# An antibody Fv at the helical face of phosphoribosyl-ATP pyrophosphatase

The starting design is an antibody Fv set against several helices and a short loop of phosphoribosyl-ATP pyrophosphatase from Pseudomonadota. All structures and binding outcomes here are computational estimates, and none has been measured.

Target: MSNIDPRGEAVLARIADTLETRRPDRGGDPASSYAARLLAKAPDAFLKKIGEEATELVMAAKDGLPERIVSETADLWFHCLVALTHYNLRPEDVLAELARREGLSGLAEKAARPAD

Starting design: VH: QVQLQQSGAELMKPGASVKISCKSTGYTSKMYAIEWIKQRPGHGLEWIGEIDPDLDYINYNEKFKGKATFTADTSSNTAYMQLSSLTFEDSAVYYCARSILDGLNYIIAYWGQGTSVTVSS VL: DIVMTQSPSSLSASLGGRVTITCKASQDINKYLGWYQHRPGKGPRLLIHYSSTLEPGIPSRFSGGGSGRDYSFNISNLEPEDIATYYCLQYNSGRTFGGGTKLEIK

Computed backbone of the complex, before any changes:
């Protein structure tokens, strides 16, 4: 079953596909779509939200509230996906970079860098 | 729990203005735009419009432009709707509500209890 | 503007029975349709979003479905607490409520 698509990857790609339709030049409607509102006021609108959601995640983590940690992480990821869309990037680009890093050992990577 | 509490009932004269408040308590970061909805006696629900203070968007149903004005005080988590130049047709129950996201679209999720406005001479 | 046509406008059913309410959109709304319950003296309550997804805490005897322009909402095993007016809402482009369906128990 090598063709089983990971649920998380499929979700991110589907969200990104939909975000493309919310761009101003693709007819995104700020009256009905939050994402369209963010993209219409790019880049400051989604940049502000990224900072706010990151702060909410930090607070949820310090409070030790599992459901809140998951929801705040999802909010942060969503706004990051909006940013990627604005800059003509895809979640697949981020996953490819993470996969590249996964192939490097922490010790090998550390040894290749100057001392801290 | 998320709760929206609206100001109390109003008895008004034709030509006056009224301001309805809507305070959110138990708020989470998942609550977005504030929506306003009208229901006349014996009628269905009618969307008046919305305000999203974080994104500096206000959108009025065309039928209510010039009738309704939205404001918000984010420091108190309170939204306001002012109805101007009241007529008998403005007699209704007015609801505030908060949107959440369903994917990329707002859906109206949390509703206030309603504010009755009665316009009579 | 998207027009929502909700049918029937009123409906009478027996306890334990089943009812079906429909909404038809004037154009494709891509499953962006919610269902609301409105009991007298209370604010409306969201039951279903995205045509068929039940909100947390809503009993499974409520269900919805449909796509494109044609949507349905069902209540099975009717209980006295289900006496209410039910509304659909399209949220694909702007927001438009259906005309409502008043449910009575006979």
């Amino acid at each position: 079953m090598s063709n089983i698509d990971p649920r998380g990857e499929a979700v991110l790609a589907r969200i990104a596909d939909t975000l493309e339709t919310r761009r101003p030049d693709r007819g995104g409607d700020p009256a009905s779509s939050y994402a369209a509102r963010l993209l219409a006021k790019a880049p400051d609108a989604f940049l502000k939200k990224i900072g706010e959601e990151a702060t909410e995640l930090v607070m949820a983590a310090k409070d030790g509230l599992p459901e809140r940690i998951v929801s705040e992480t999802a909010d942060l990821w969503f706004h990051c996906l909006v940013a990627l869309t604005h800059y003509n990037l895809r979640p697949e680009d981020v996953l490819a970079e993470l996969a590249r890093r996964e192939g490097l050992s922490g010790l090998a990577e550390k040894a290749a860098r100057p001392a801290d | 729990q998320v709760q929206l509490q609206q100001s109390g009932a109003e008895l008004m004269k034709p030509g006056a203005s009224v301001k309805i408040s809507c305070k959110s308590t138990g708020y989470t970061s998942k609550m977005y735009a504030i929506e306003w909805i009208k229901q006349r006696p014996g009628h269905g629900l009618e969307w008046i419009g919305e305000i999203d203070p974080d994104l500096d968007y206000i959108n009025y149903n065309e039928k209510f432009k010039g009738k309704a004005t939205f404001t918000a005080d984010t420091s108190s988590n309170t939204a306001y709707m002012q109805l101007s130049s009241l007529t008998f047709e403005d007699s209704a129950v007015y609801y505030c509500a908060r949107s959440i996201l369903d994917g990329l679209n707002y859906i109206i999720a949390y509703w206030g209890q309603g504010t009755s406005v009665t316009v009579s001479s | 503007d998207i027009v929502m046509t909700q049918s029937p406008s009123s409906l009478s059913a027996s306890l334990g029975g089943r009812v079906t309410i429909t909404c038809k959109a004037s154009q494709d709304i891509n499953k962006y349709l919610g269902w609301y319950q409105h009991r007298p003296g209370k604010g409306p309550r969201l039951l279903i979003h995205y045509s068929s997804t039940l909100e947390p805490g809503i009993p499974s005897r409520f269900s919805g479905g449909g796509s494109g322009r044609d949507y349905s909402f069902n209540i099975s095993n009717l209980e006295p607490e289900d006496i209410a007016t039910y509304y659909c809402l399209q949220y694909n482009s702007g927001r438009t409520f259906g005309g409502g369906t008043k449910l009575e128990i006979k």

Numbering is sequential along each chain, and binder residues are marked heavy or light. Heavy L104, in CDR-H3, rests among target T18, L19, R22, A35 and F78. Heavy Y32, L55, L101 and Y106 gather around target Y34. Heavy E50 and D52 form salt bridges with target R37, as heavy K30 does with target D75, while CDR-L3 reaches target A31 and S32. Each design is built on the best so far, called the template.

## Around target Y34 and F78

Design 1 is heavy Y32->R/G103->K/L104->R. Heavy Y32 lies against target Y34, G103 has no steady partner, and L104 occupies the patch around target F78. If we introduce these edits, the prediction is looser binding. The model cannot place this binder reliably, so its contacts are unknown. A charge on the largely nonpolar patch may be costly, but the edits cannot be separated.

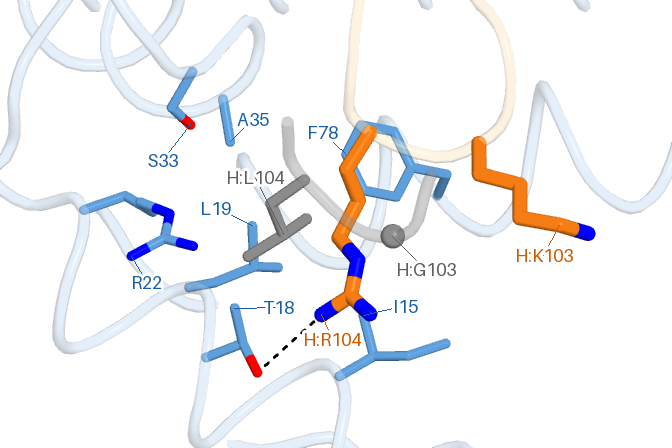
Heavy L104->R/G103->K near target T18, L19, R22 and F78, with old side chains gray, new ones orange and target residues blue. These views use one predicted model apiece and draw its polar contacts as dashes; the description keeps to bonds found in a majority of the models.

Design 2 is heavy L55->S/heavy Y57->W/light R95->Q. Heavy L55 touches target Y34, R37 and L38, heavy Y57 touches target P30 and R37, and light R95 hydrogen-bonds to the target A31 backbone. This variant's affinity is estimated to be lower than the template's. No dependable pose emerges. Serine gives up nonpolar surface, and tryptophan may be too bulky.

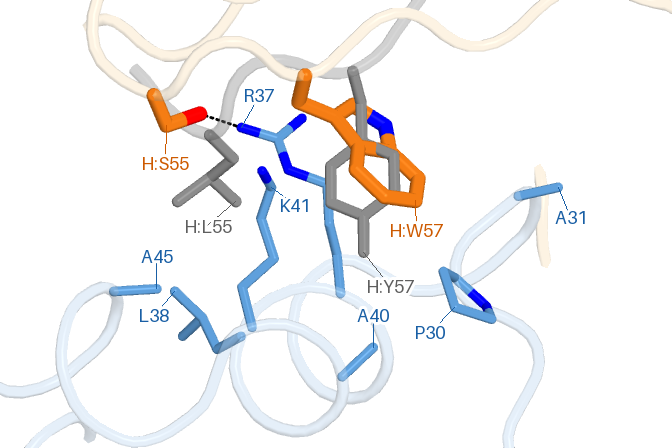
Heavy Y57->W/L55->S beside target P30, R37, L38 and K41.

Design 3 is heavy N105->E/Y106->L. Heavy N105 hydrogen-bonds to target R22, while heavy Y106 runs along target S32, S33, Y34 and R37. The pair, compared with the template, is predicted to enhance affinity. Heavy E105 forms a salt bridge with target R22 and hydrogen-bonds to target S33 and the Y34 backbone, while heavy L106 keeps only target Y34. The new polar contacts plausibly outweigh the losses, which include the bridge from heavy D52 to target R37. Both edits enter the template.

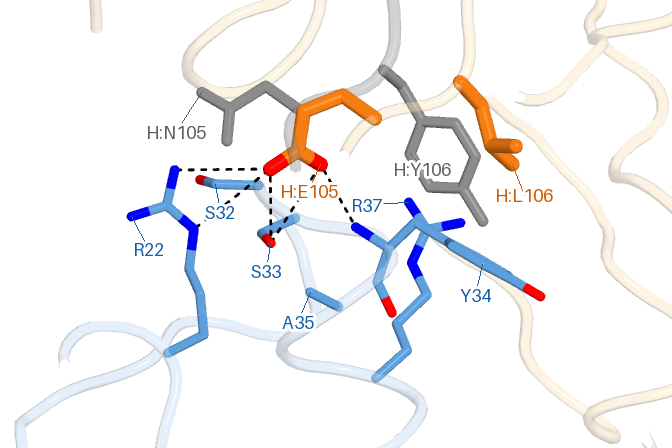
Heavy N105->E/Y106->L with target R22, S33, Y34 and R37.

Design 4 is heavy G103->I/L104->F. Heavy G103 now grazes target F78, and heavy L104 rests on target T18 and F78. Here is a binder that matches the template in predicted binding. Phenylalanine extends to target I15 and L19, isoleucine adds little, and heavy D54 loses its bridge to target K49. The patch seems to accept a larger hydrophobe without clear reward. The template stays.

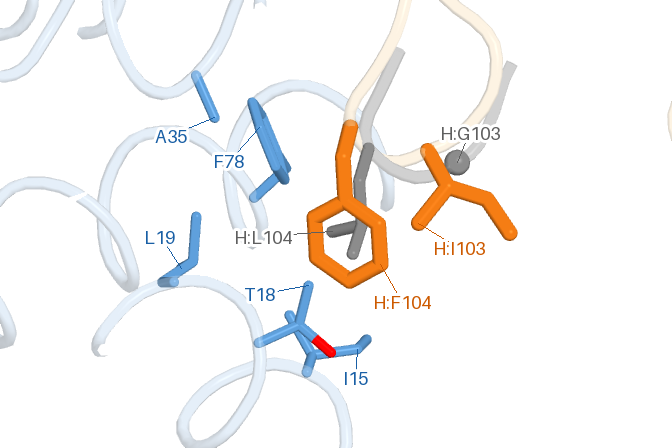
Heavy L104->F/G103->I against target I15, T18, L19 and F78.

## CDR-H2, CDR-H3 and the target helices

Design 5 is heavy D54->F/Y57->R/L106->I. Heavy D54 pairs with target K49 near E52. Heavy Y57 lies on target P30 and R37 and hydrogen-bonds to the target loop backbone, and heavy L106 touches target Y34. With these edits, we expect far looser binding. The pose is too uncertain to read. Removing an acid and adding arginine beside a basic stretch of the target is a plausible cause.

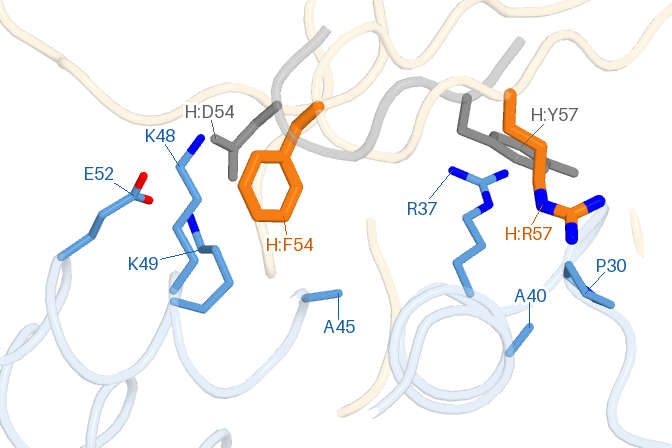
Heavy D54->F/Y57->R near target P30, R37, K48, K49 and E52.

Design 6 is heavy D54->A/L101->I/L104->F. The aspartate bridges to target K49, heavy L101 touches target Y34 and F78, and heavy L104 touches target T18 and F78. Estimated affinity falls below the template's. Alanine only brushes target K48, isoleucine keeps both partners, and phenylalanine again reaches target I15 and L19. Design 4 tolerates both that phenylalanine and the lost bridge, so suspicion falls on the branched isoleucine or some other effect of alanine.

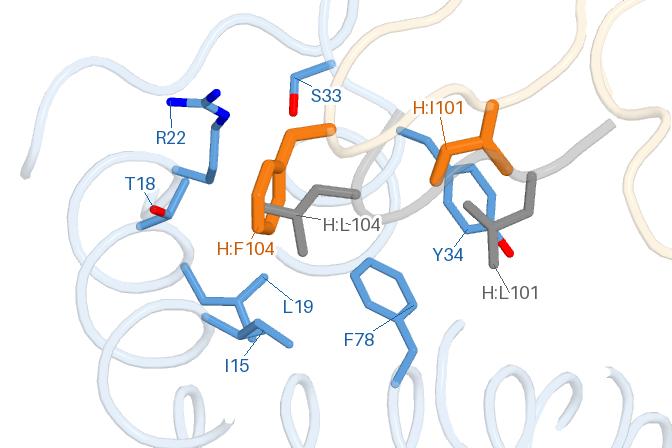
Heavy L104->F/L101->I among target I15, T18, Y34 and F78.

## Along the target loop from P30 to S33

Design 7 is heavy D52->L/light S93->E/light G94->F. Heavy D52 skims target Y34, light S93 hydrogen-bonds to target S32, and light G94 sits loosely by target A31 and S32. Relative to the template, the set is predicted to reduce affinity. Leucine and phenylalanine add packing, but light E93 approaches target D29, and heavy Y57 loses its hydrogen bonds to the loop. Charge repulsion or crowding may be responsible.

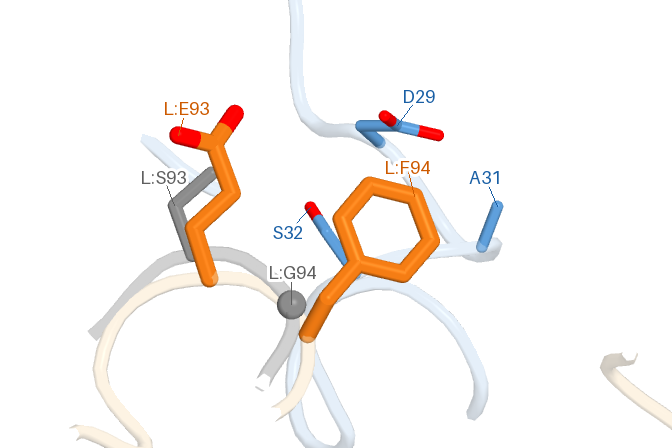
Light G94->F/S93->E beside target D29, A31 and S32.

Design 8 is heavy Y57->H/L101->V. The tyrosine covers target P30 and R37, and the leucine spans target Y34 and F78. The binder carrying these edits underperforms the template in modelled binding. Histidine contacts target A31 and hydrogen-bonds to target R37 but leaves P30, while valine reaches only target F78. Both replacements may be too small to span their sites.

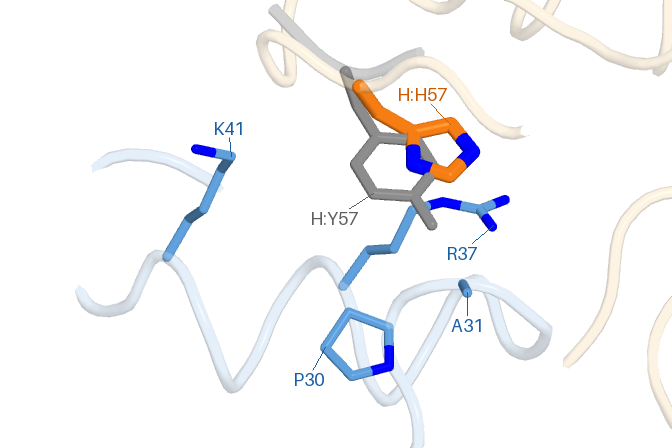
Heavy Y57->H with target P30, A31, R37 and K41.

Design 9 is heavy D52->E/light N92->W/light G94->P. The old residues make only glancing contacts, heavy D52 with target Y34 and the light pair with target R22, A31 and S32. If we make these edits, computed binding holds steady. Glutamate bridges to target R37, tryptophan leans on target R22, and proline meets target S32. Heavy D54 loses its bridge to target K49, but the contacts do not clearly explain why the gains bring nothing. The template stays.

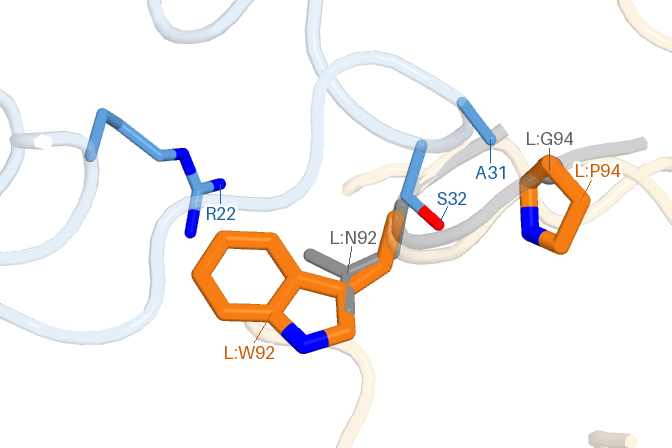
Light N92->W/G94->P near target R22, A31 and S32.

## CDR-H1, CDR-H2 and the charged face

Design 10 is heavy K30->T/light G94->L. Heavy K30 bridges to target E53 and D75, and light G94 grazes target A31 and S32. This variant's affinity is estimated to be close to the template's. Threonine finds no lasting partner and leucine remains peripheral. The lysine's bridges may be worth little, as is common when water competes for exposed charges. Neither edit is kept.

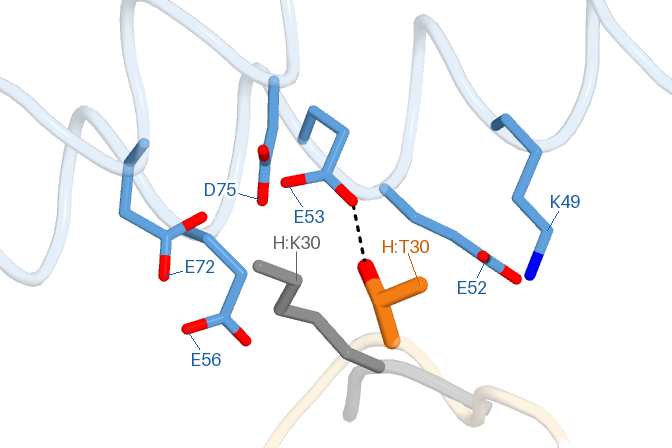
Heavy K30->T facing target E53, E56, E72 and D75.

Design 11 is heavy M31->K/heavy L55->I/light G94->A. Heavy M31 brushes target K49, heavy L55 contacts target Y34, R37, L38, K41 and A45, and light G94 skirts the target loop. Compared with the template, these edits are predicted to enhance affinity. The heavy K31 backbone hydrogen-bonds to target K49, isoleucine retains target R37, L38 and A45, and alanine changes little. Heavy D52 gains a bridge to target K49 and the heavy D56 backbone bonds to target K41, although heavy E105 loses its bridge to target R22. Better seating against the target lysines may explain the gain. All three edits carry forward.

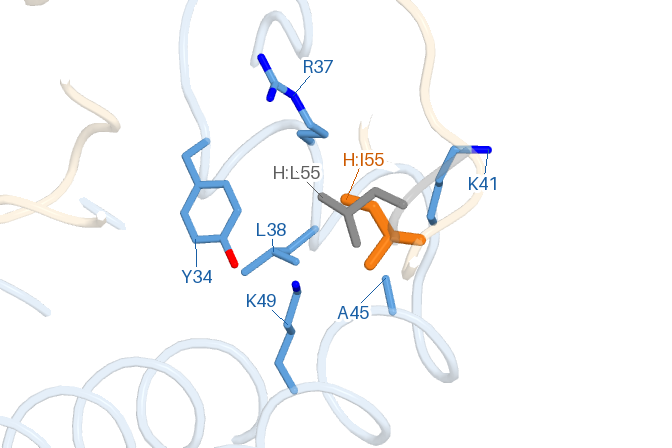
Heavy L55->I among target Y34, R37, L38, K41 and A45.

Design 12 is heavy D54->S/D56->Y/N59->G. Heavy D54 now bridges to target K48 and K49, heavy D56 bonds through its backbone to target K41, and heavy N59 touches target A31. Here the binder matches the template in predicted binding. The backbone bonds to target K48 and K41 survive, while those bridges and the A31 contact go. Relief of repulsion from target E52, and a restored bridge from heavy E105 to target R22, may compensate. The template stays.

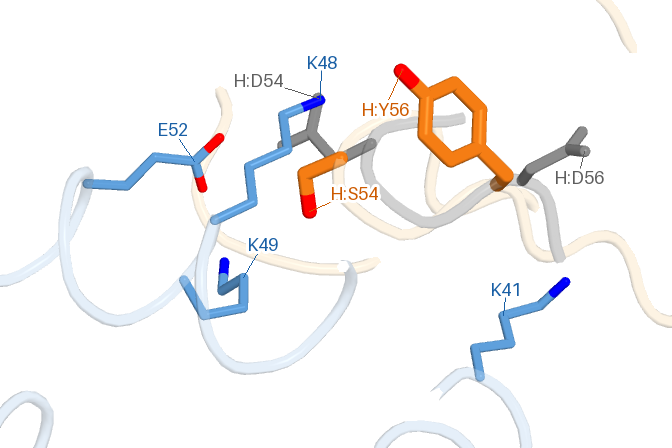
Heavy D54->S/D56->Y beside target K41, K48, K49 and E52.

Design 13 is heavy Y57->F/A109->D. Heavy Y57 lies across target P30, R37 and K41 and hydrogen-bonds to the P30 backbone, while heavy A109 has no steady contact. If we introduce this pair, we expect tighter binding. Phenylalanine keeps the packing without the hydrogen bond, and aspartate stays off the target. Heavy S29 and K30 gain contact with target E56 as heavy Y32 loses contacts. The ring appears to matter more than its hydroxyl, though an indirect effect of heavy D109 is possible. Both edits enter the template.

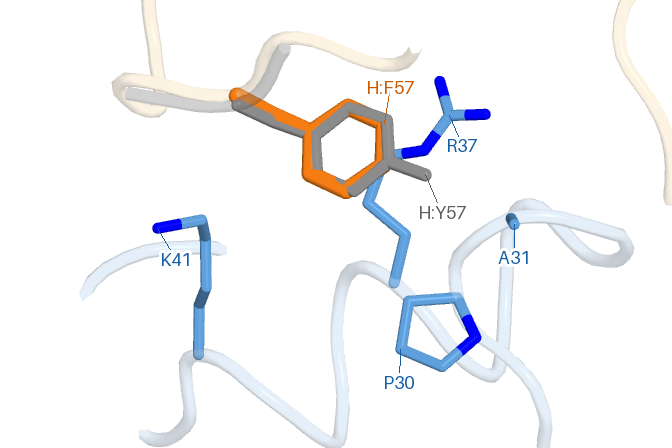
Heavy Y57->F against target P30, A31, R37 and K41.

Design 14 is heavy K30->N/heavy A33->P/light A94->I. Heavy K30 bridges to target E53, E72 and D75, heavy A33 has no regular partner, and light A94 shares a backbone hydrogen bond with target S32. This variant's affinity is estimated to be higher than the template's. Neither new heavy residue holds a target contact, while light I94 rests on target A31. The contacts do not readily explain the gain, though proline may stiffen CDR-H1. All three edits are kept.

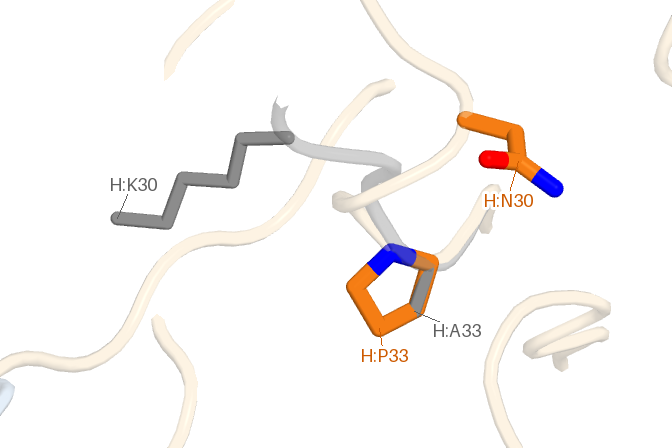
Heavy K30->N/A33->P, with the old binder laid onto the new pose and no target residue close enough to draw.

## The whole interface

Design 14 is the best overall, with predicted binding far stronger than at the start. It carries heavy K30->N/M31->K/A33->P/L55->I/Y57->F/N105->E/Y106->L/A109->D and light G94->I.

Final design: VH: QVQLQQSGAELMKPGASVKISCKSTGYTSNKYPIEWIKQRPGHGLEWIGEIDPDIDFINYNEKFKGKATFTADTSSNTAYMQLSSLTFEDSAVYYCARSILDGLELIIDYWGQGTSVTVSS VL: DIVMTQSPSSLSASLGGRVTITCKASQDINKYLGWYQHRPGKGPRLLIHYSSTLEPGIPSRFSGGGSGRDYSFNISNLEPEDIATYYCLQYNSIRTFGGGTKLEIK

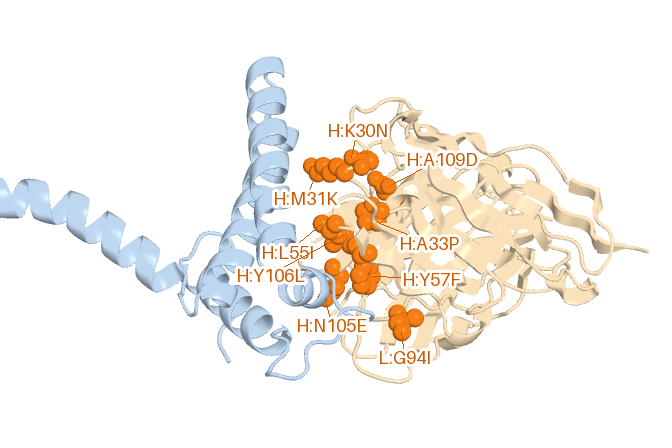
The final complex, with the target pale blue, the binder pale orange and side chains that differ from the start as orange spheres.

The predictions favor a nonpolar CDR-H3 surface, with leucines at heavy 101, 104 and 106 covering target I15, T18, Y34 and F78, and glutamate at heavy 105 bonding to the target Y34 backbone. In CDR-H2, they favor isoleucine at heavy 55 against target R37 and A45, and phenylalanine at heavy 57 across target P30, R37 and K41. Complementary charges surround this core: heavy E50 meets target R37, heavy K31 meets target E53, and heavy D54 meets target K48 and K49, though serine is tolerated there in one combination. Light 94 accepts an aliphatic side chain by target A31, and salt bridges from heavy 30 appear dispensable.

Because every edit comes with others, the cautions are inferences. The predictions disfavor designs that put positive charge at heavy 103 and 104, replace heavy L101 with isoleucine or valine, shrink heavy 55 to serine, put tryptophan, arginine or histidine at heavy 57, make heavy 54 nonpolar, or bring an acid at light 93 toward target D29.